A phenylalanine flanked by isoleucines, a leucine and several charged side chains marks a largely helical site on the target, a RelE/ParE family plasmid stabilization system protein from Leptospira.

The target sequence is: MKQSELHAEVEEDIIHAIEFYNSCRSGLGEIFFTQYLRTRSFIERFPDGTPRYRYNQDVRKIPIGDFPYSIYYLNLDDKVLILAIIHDSRRPGFWFSRFQTM

The starting design, a 92-residue minibinder, is: SRERRERQLREFRELARDAARYFPDDPRVRAASEGVGVEGLDEGIERLREALRPIARRDTRARSLLKIAEALALDVFVGDAIRIFRRLAARY

Co-folded model of the target and the binder:
């Protein structure tokens, strides 16, 4: 099992998603958060068990439960680095600068 | 391990303090952490969850605290959960 860390901008990604889903239905943001926790735990147990991202083969992408959000992460030698938690419909590239501020 | 349980106890006490600050007039919330040590931690967590559950039906802050308590019961990423939900609470 490998420990994971969040890129500095990821906490805001999570907060944005929680607020969005709570605006859709009371309590839905908390369900999203629970699925995020489960998905992050899966990544720590199986950091190489998820598909590589088509736009950068060093990055892996895994959906958060049935939500249209995915976790994007790097499997580094000593840790997992979670780079972004972003809605699947967002254009590729708007978070790519996070590779340079790890 | 002993260090893991002591960390969980500290996280529980922090969560219970936040709950008591938000709901100071609720006797079950105030009582949930009384006398809780490492040996009684699982029971303390459950008492806090039970105290928060009825409030969570109508109060977003209680829903958030309840989710943190659930993360604590599973011992997954509790520090991150506390930080995230405190930032959300500050926005209400």
């Amino acid at each position: 099992m490998k420990q994971s860390e969040l890129h500095a901008e990821v906490e805001e990604d999570i907060i944005h998603a929680i607020e969005f889903y709570n605006s859709c239905r009371s309590g839905l943001g908390e369900i999203f958060f629970t699925q995020y926790l489960r998905t992050r735990s899966f990544i720590e147990r199986f950091p190489d068990g998820t598909p590589r991202y088509r736009y950068n083969q060093d990055v892996r992408k895994i959906p958060i439960g049935d939500f249209p959000y995915s976790i994007y992460y790097l499997n580094l030698d000593d840790k997992v680095l979670i780079l972004a938690i972003i809605h699947d419909s967002r254009r590729p590239g708007f978070w790519f600068s996070r590779f340079q501020t790890m | 391990s002993r260090e893991r349980r002591e960390r969980q106890l500290r996280e529980f006490r922090e969560l219970a303090r936040d709950a008591a600050r938000y709901f100071p007039d609720d006797p079950r919330v105030r009582a949930a952490s009384e006398g809780v040590g490492v040996e009684g931690l699982d029971e303390g967590i459950e008492r806090l969850r039970e105290a928060l559950r009825p409030i969570a039906r109508r109060d977003t802050r209680a829903r958030s605290l309840l989710k943190i308590a659930e993360a604590l019961a599973l011992d997954v990423f509790v520090g991150d959960a506390i930080r995230i939900f405190r930032r959300l609470a500050a926005r209400y």

All structures and binding outcomes here come from computation, not measurement.

At the start, the binder's fifth helix rests A81, I84 and F85 against that phenylalanine, target F33, while its arginines pair with target E11, E12 and E19. The fourth helix passes target S26 and E30, and the connecting loop lies by target L37 and R40. Each candidate makes one change to the running best binder, initially this design.

R63K leaves predicted binding about the same. The arginine, on the fourth helix, hydrogen-bonds to target S26, whereas lysine finds no lasting partner. That bond appears to contribute little, and the starting design remains the running best.

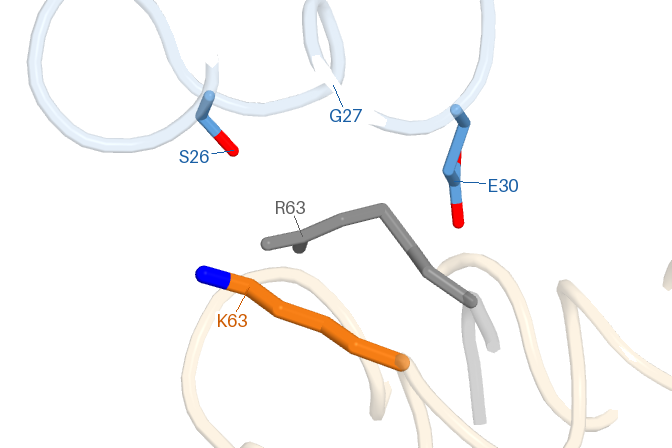
R63K is shown with the old side chain in gray, the new one in orange, and target S26, G27 and E30 in blue. Throughout, dashed lines are the polar contacts of just the one model drawn; the text goes by what most predictions agree on, which may be fewer bonds.

With D80F, the modelled interface deteriorates. This fifth-helix aspartate sits near the like charge of target E11 but forms a salt bridge with target R40. Phenylalanine cannot be placed reliably; losing the bridge may cost more than relieving the repulsion returns.

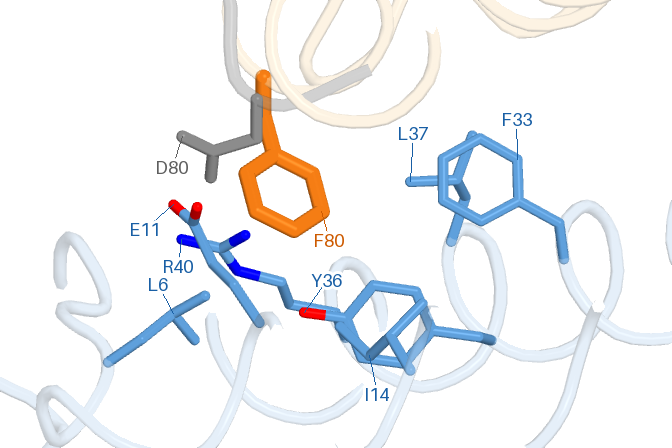
D80F is shown among target E11, F33, Y36 and R40.

I84Y brings a predicted loss. Isoleucine on the fifth helix fits against target I14 and F33, while the tyrosine variant has no dependable bound arrangement. A larger ring with a polar tip plausibly suits this nonpolar patch poorly.

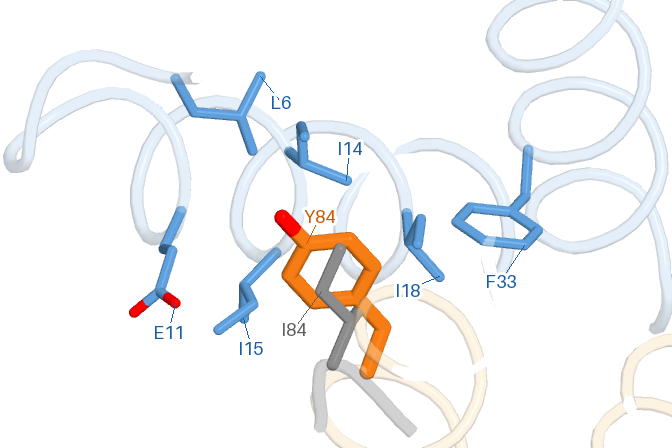
I84Y appears with target I14, I15, I18 and F33.

Predicted binding is weaker with L88R. One turn further along, leucine lies against target I15, I18 and E19. Arginine might in principle pair with the glutamate, but its placement is uncertain, and a charge beside two isoleucines is probably costly.

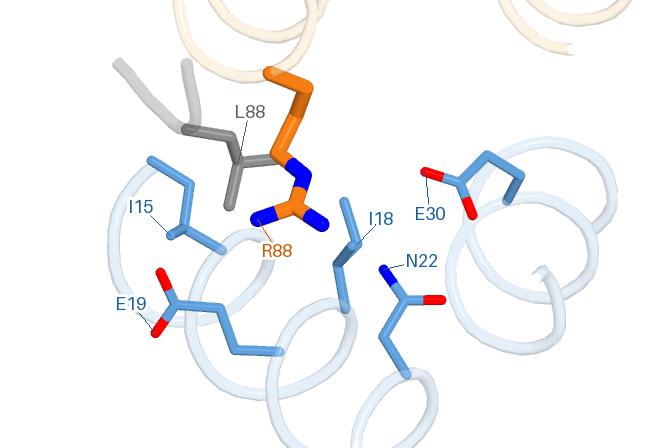
L88R is drawn beside target I15, I18 and E19.

R63H makes no appreciable difference to predicted binding. Histidine gives up the bond to target S26 and only grazes target N22. Elsewhere, contacts trade off: binder V76 meets target L37, for example, while binder I84 leaves target F33. The change is not kept.

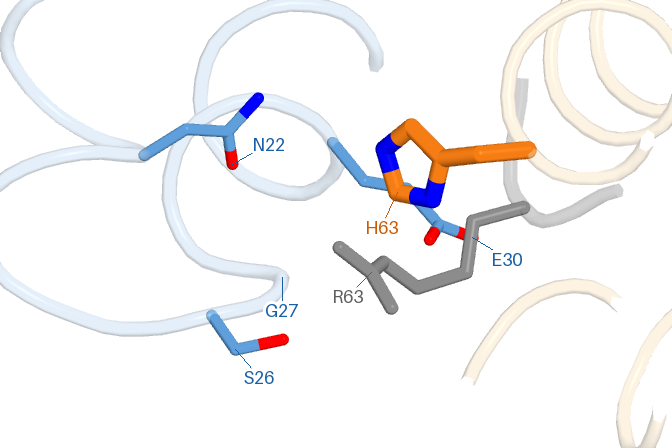
R63H is shown near target N22, S26, G27 and E30.

The modelled interface deteriorates with S64K. Serine on the fourth helix just brushes target E30, and the lysine variant yields no trustworthy pose. A nearby opposite charge is evidently no guarantee of a useful salt bridge.

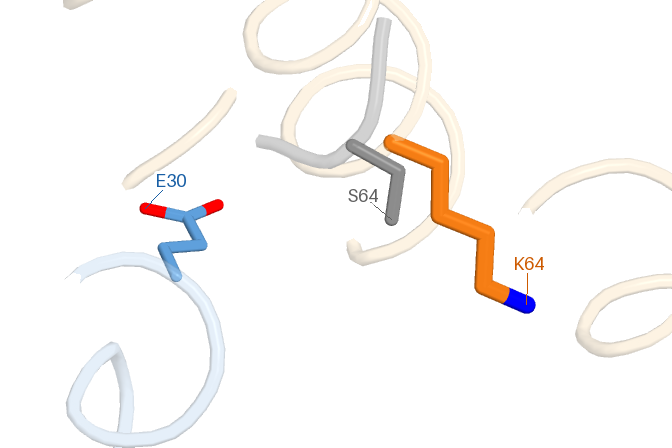
S64K appears beside target E30.

D80P weakens predicted binding. The salt bridge to target R40 is again removed, and the bound geometry becomes uncertain. Proline may also constrain the backbone, but losses with two such different replacements suggest that the carboxylate itself matters.

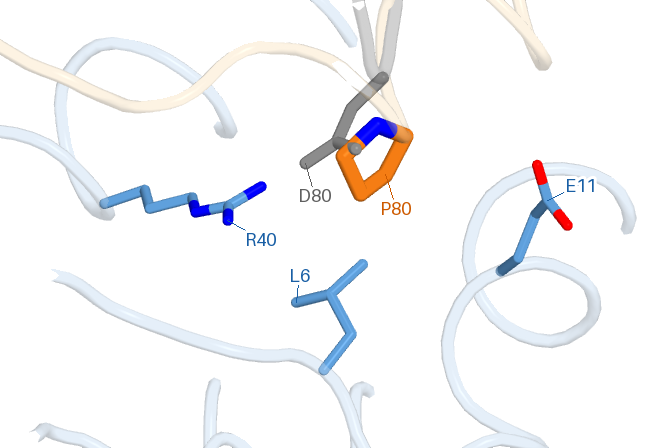
D80P is drawn with target L6, E11 and R40.

F85P results in a predicted loss. The binder's phenylalanine contacts target F33, and no reliable pose emerges with proline. The likely causes are the missing ring and a disturbed fifth helix, since proline cannot donate a backbone hydrogen bond.

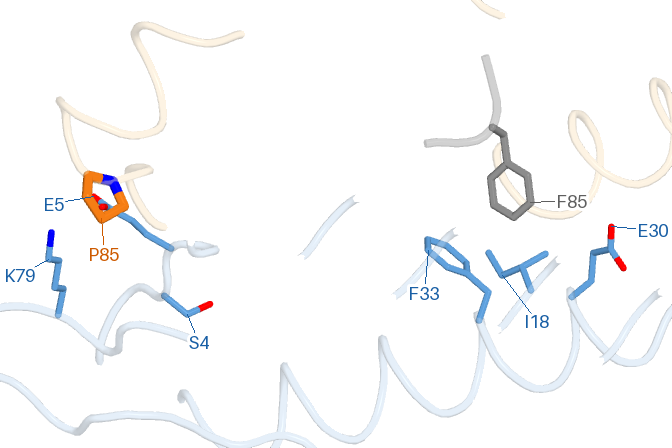
The F85P variant is laid onto the earlier design's pose, near target I18, E30 and F33.

T60P yields a predicted gain and becomes the running best. Threonine on the fourth helix scarcely reaches target E30, and proline makes no consistent contact, so the contacts do not explain the result. An effect on local backbone shape is one possibility.

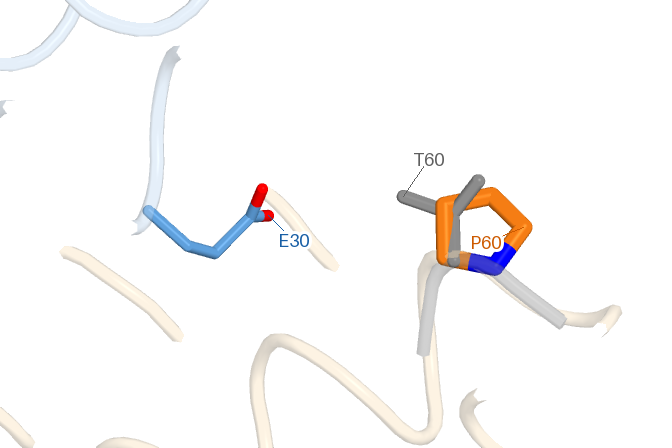
T60P is shown with target E30.

With V76G, predicted binding is much weaker. The loop valine only skims target S41; glycine holds no contact, and binder R63 loses its bond to target S26. Those losses seem too small for the effect, so added loop flexibility may be responsible.

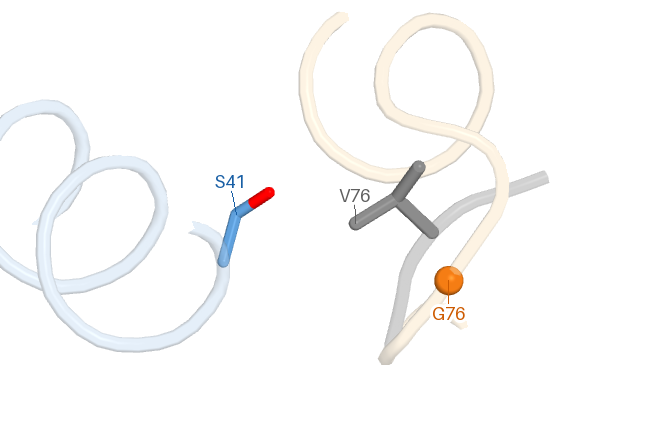
V76G appears next to target S41.

K67A greatly improves the modelled interface and is carried forward with T60P. The fourth-helix lysine leans on target E30 and hydrogen-bonds to target T34; alanine keeps only the former contact. Among other adjustments, binder F85 reaches target E30 and binder F77 leaves target S41. A smaller side chain may let the helices settle together, outweighing the lost bond.

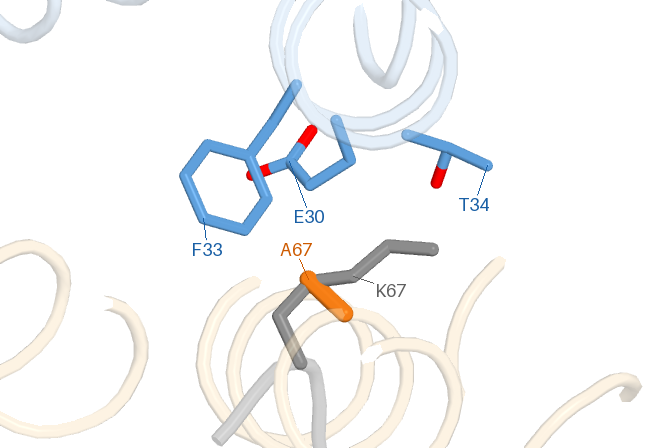
K67A is drawn against target E30, F33 and T34.

F77L produces a large predicted loss. The loop phenylalanine spans target L37, R40 and E44, whereas leucine no longer reaches the glutamate. Hydrophobicity alone appears insufficient here; the ring's breadth may cover the target better or support the loop's shape.

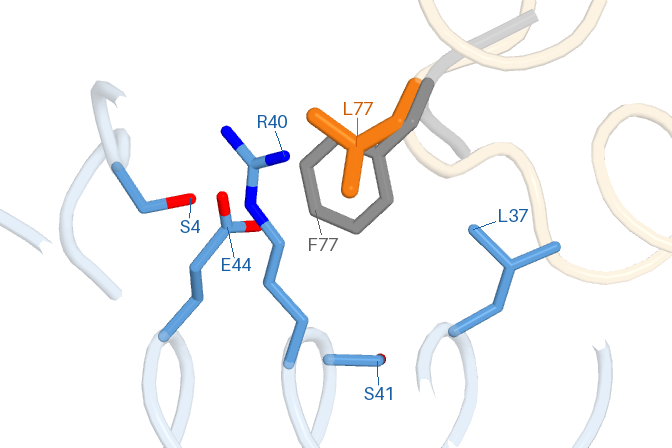
F77L is shown with target L37, R40, S41 and E44.

A81Y makes predicted binding weaker. The fifth-helix alanine sits against target F33. Tyrosine instead contacts target L37 and R40 and hydrogen-bonds to target E44 and the backbone of target S41. The pose shifts, however, and binder F77 loses target L37 and R40. The new interactions seem to come at the expense of the existing fit.

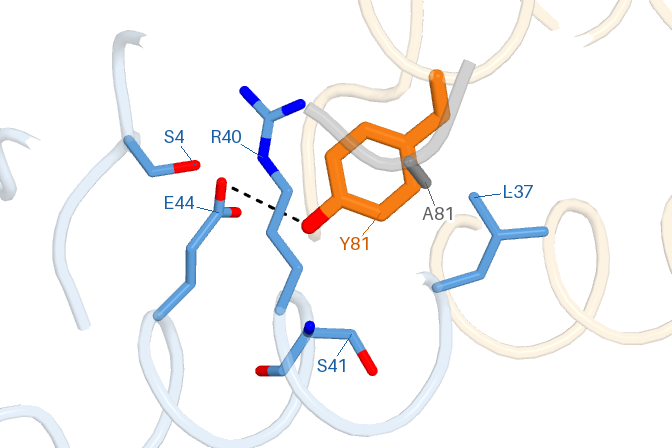
A81Y is shown near target L37, R40, S41 and E44, with the old binder laid onto the new pose.

Under L74Y, the modelled interface deteriorates. Leucine, late in the fourth helix, rests on target R38, but tyrosine keeps no stable contact. Its rigid ring may be unable to occupy the same space.

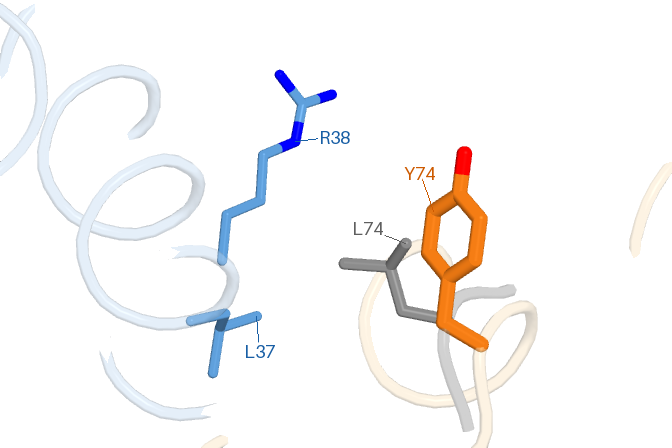
L74Y appears with target L37 and R38.

Predicted binding is essentially unchanged by R91L, and the running best stands. The fifth-helix arginine forms salt bridges with target E12 and E19 and touches target I15; leucine merely brushes target E19. Such bridges may offer little net benefit when water competes for the charges.

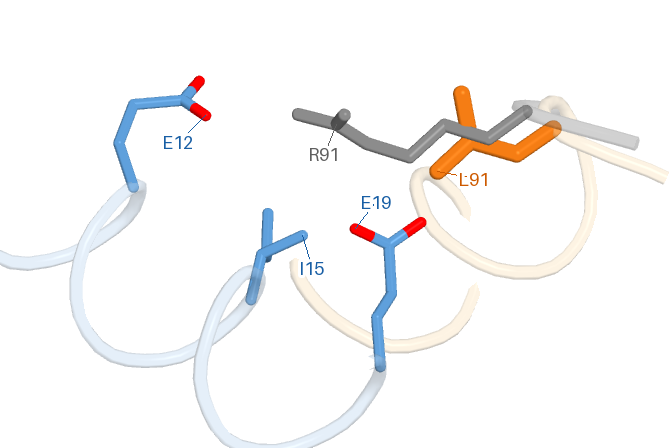
R91L is drawn beside target E12, I15 and E19.

S64L makes predicted binding much stronger and is kept. Serine has no steady partner in the running best, whereas leucine presses against target E30 and F33. The pose shifts: binder P60 meets target E30 and binder A67 gains target F33 and T34, while binder F77 leaves target L37 and R40. Leucine probably extends the nonpolar cover around target F33 in a way that lysine would not, although the two were tried in different backgrounds.

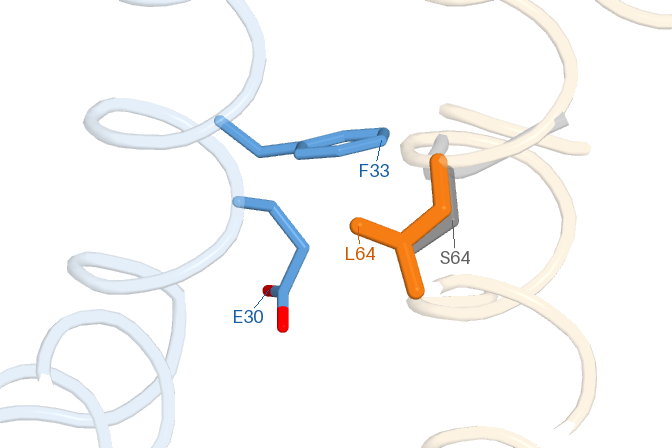
S64L is shown by target E30 and F33, with the old binder laid onto the new pose.

The overall best combines T60P, S64L and K67A, and its confidently modelled interface is a large improvement on the start.

Its sequence is: SRERRERQLREFRELARDAARYFPDDPRVRAASEGVGVEGLDEGIERLREALRPIARRDPRARLLLAIAEALALDVFVGDAIRIFRRLAARY

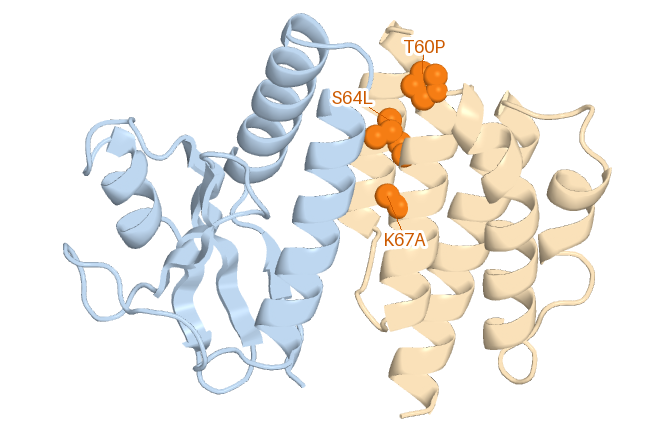
The whole final complex shows the target in pale blue, the binder in pale orange, and side chains that differ from the start as orange spheres.

The predictions favor a binder that surrounds target F33 with well-fitted nonpolar side chains: leucine at 64, a small alanine at 67, and isoleucines at 68 and 84. Binder I84 and L88 extend this surface over target I14, I15 and I18. Proline is favored at binder position 60, though the reason is unclear. In and beside the binder's loop, L74, V76 and F77 are each preferred to the replacement tried, but those comparisons precede the shift that leaves F77 against target Q3.

Around this center, binder D80 pairs with target R40, and an acidic side chain seems worth keeping there. Binder R63, R83, R87 and R91 pair with target glutamates, although 63 and 91 tolerate replacement in the earlier pose and the other two are untested. The predictions disfavor tyrosine at binder positions 74, 81 and 84, positive charge at 64 and 88, proline at 80 and 85, and smaller side chains at 76 and 77. Overall, they reward close nonpolar fit more consistently than additional polar contacts.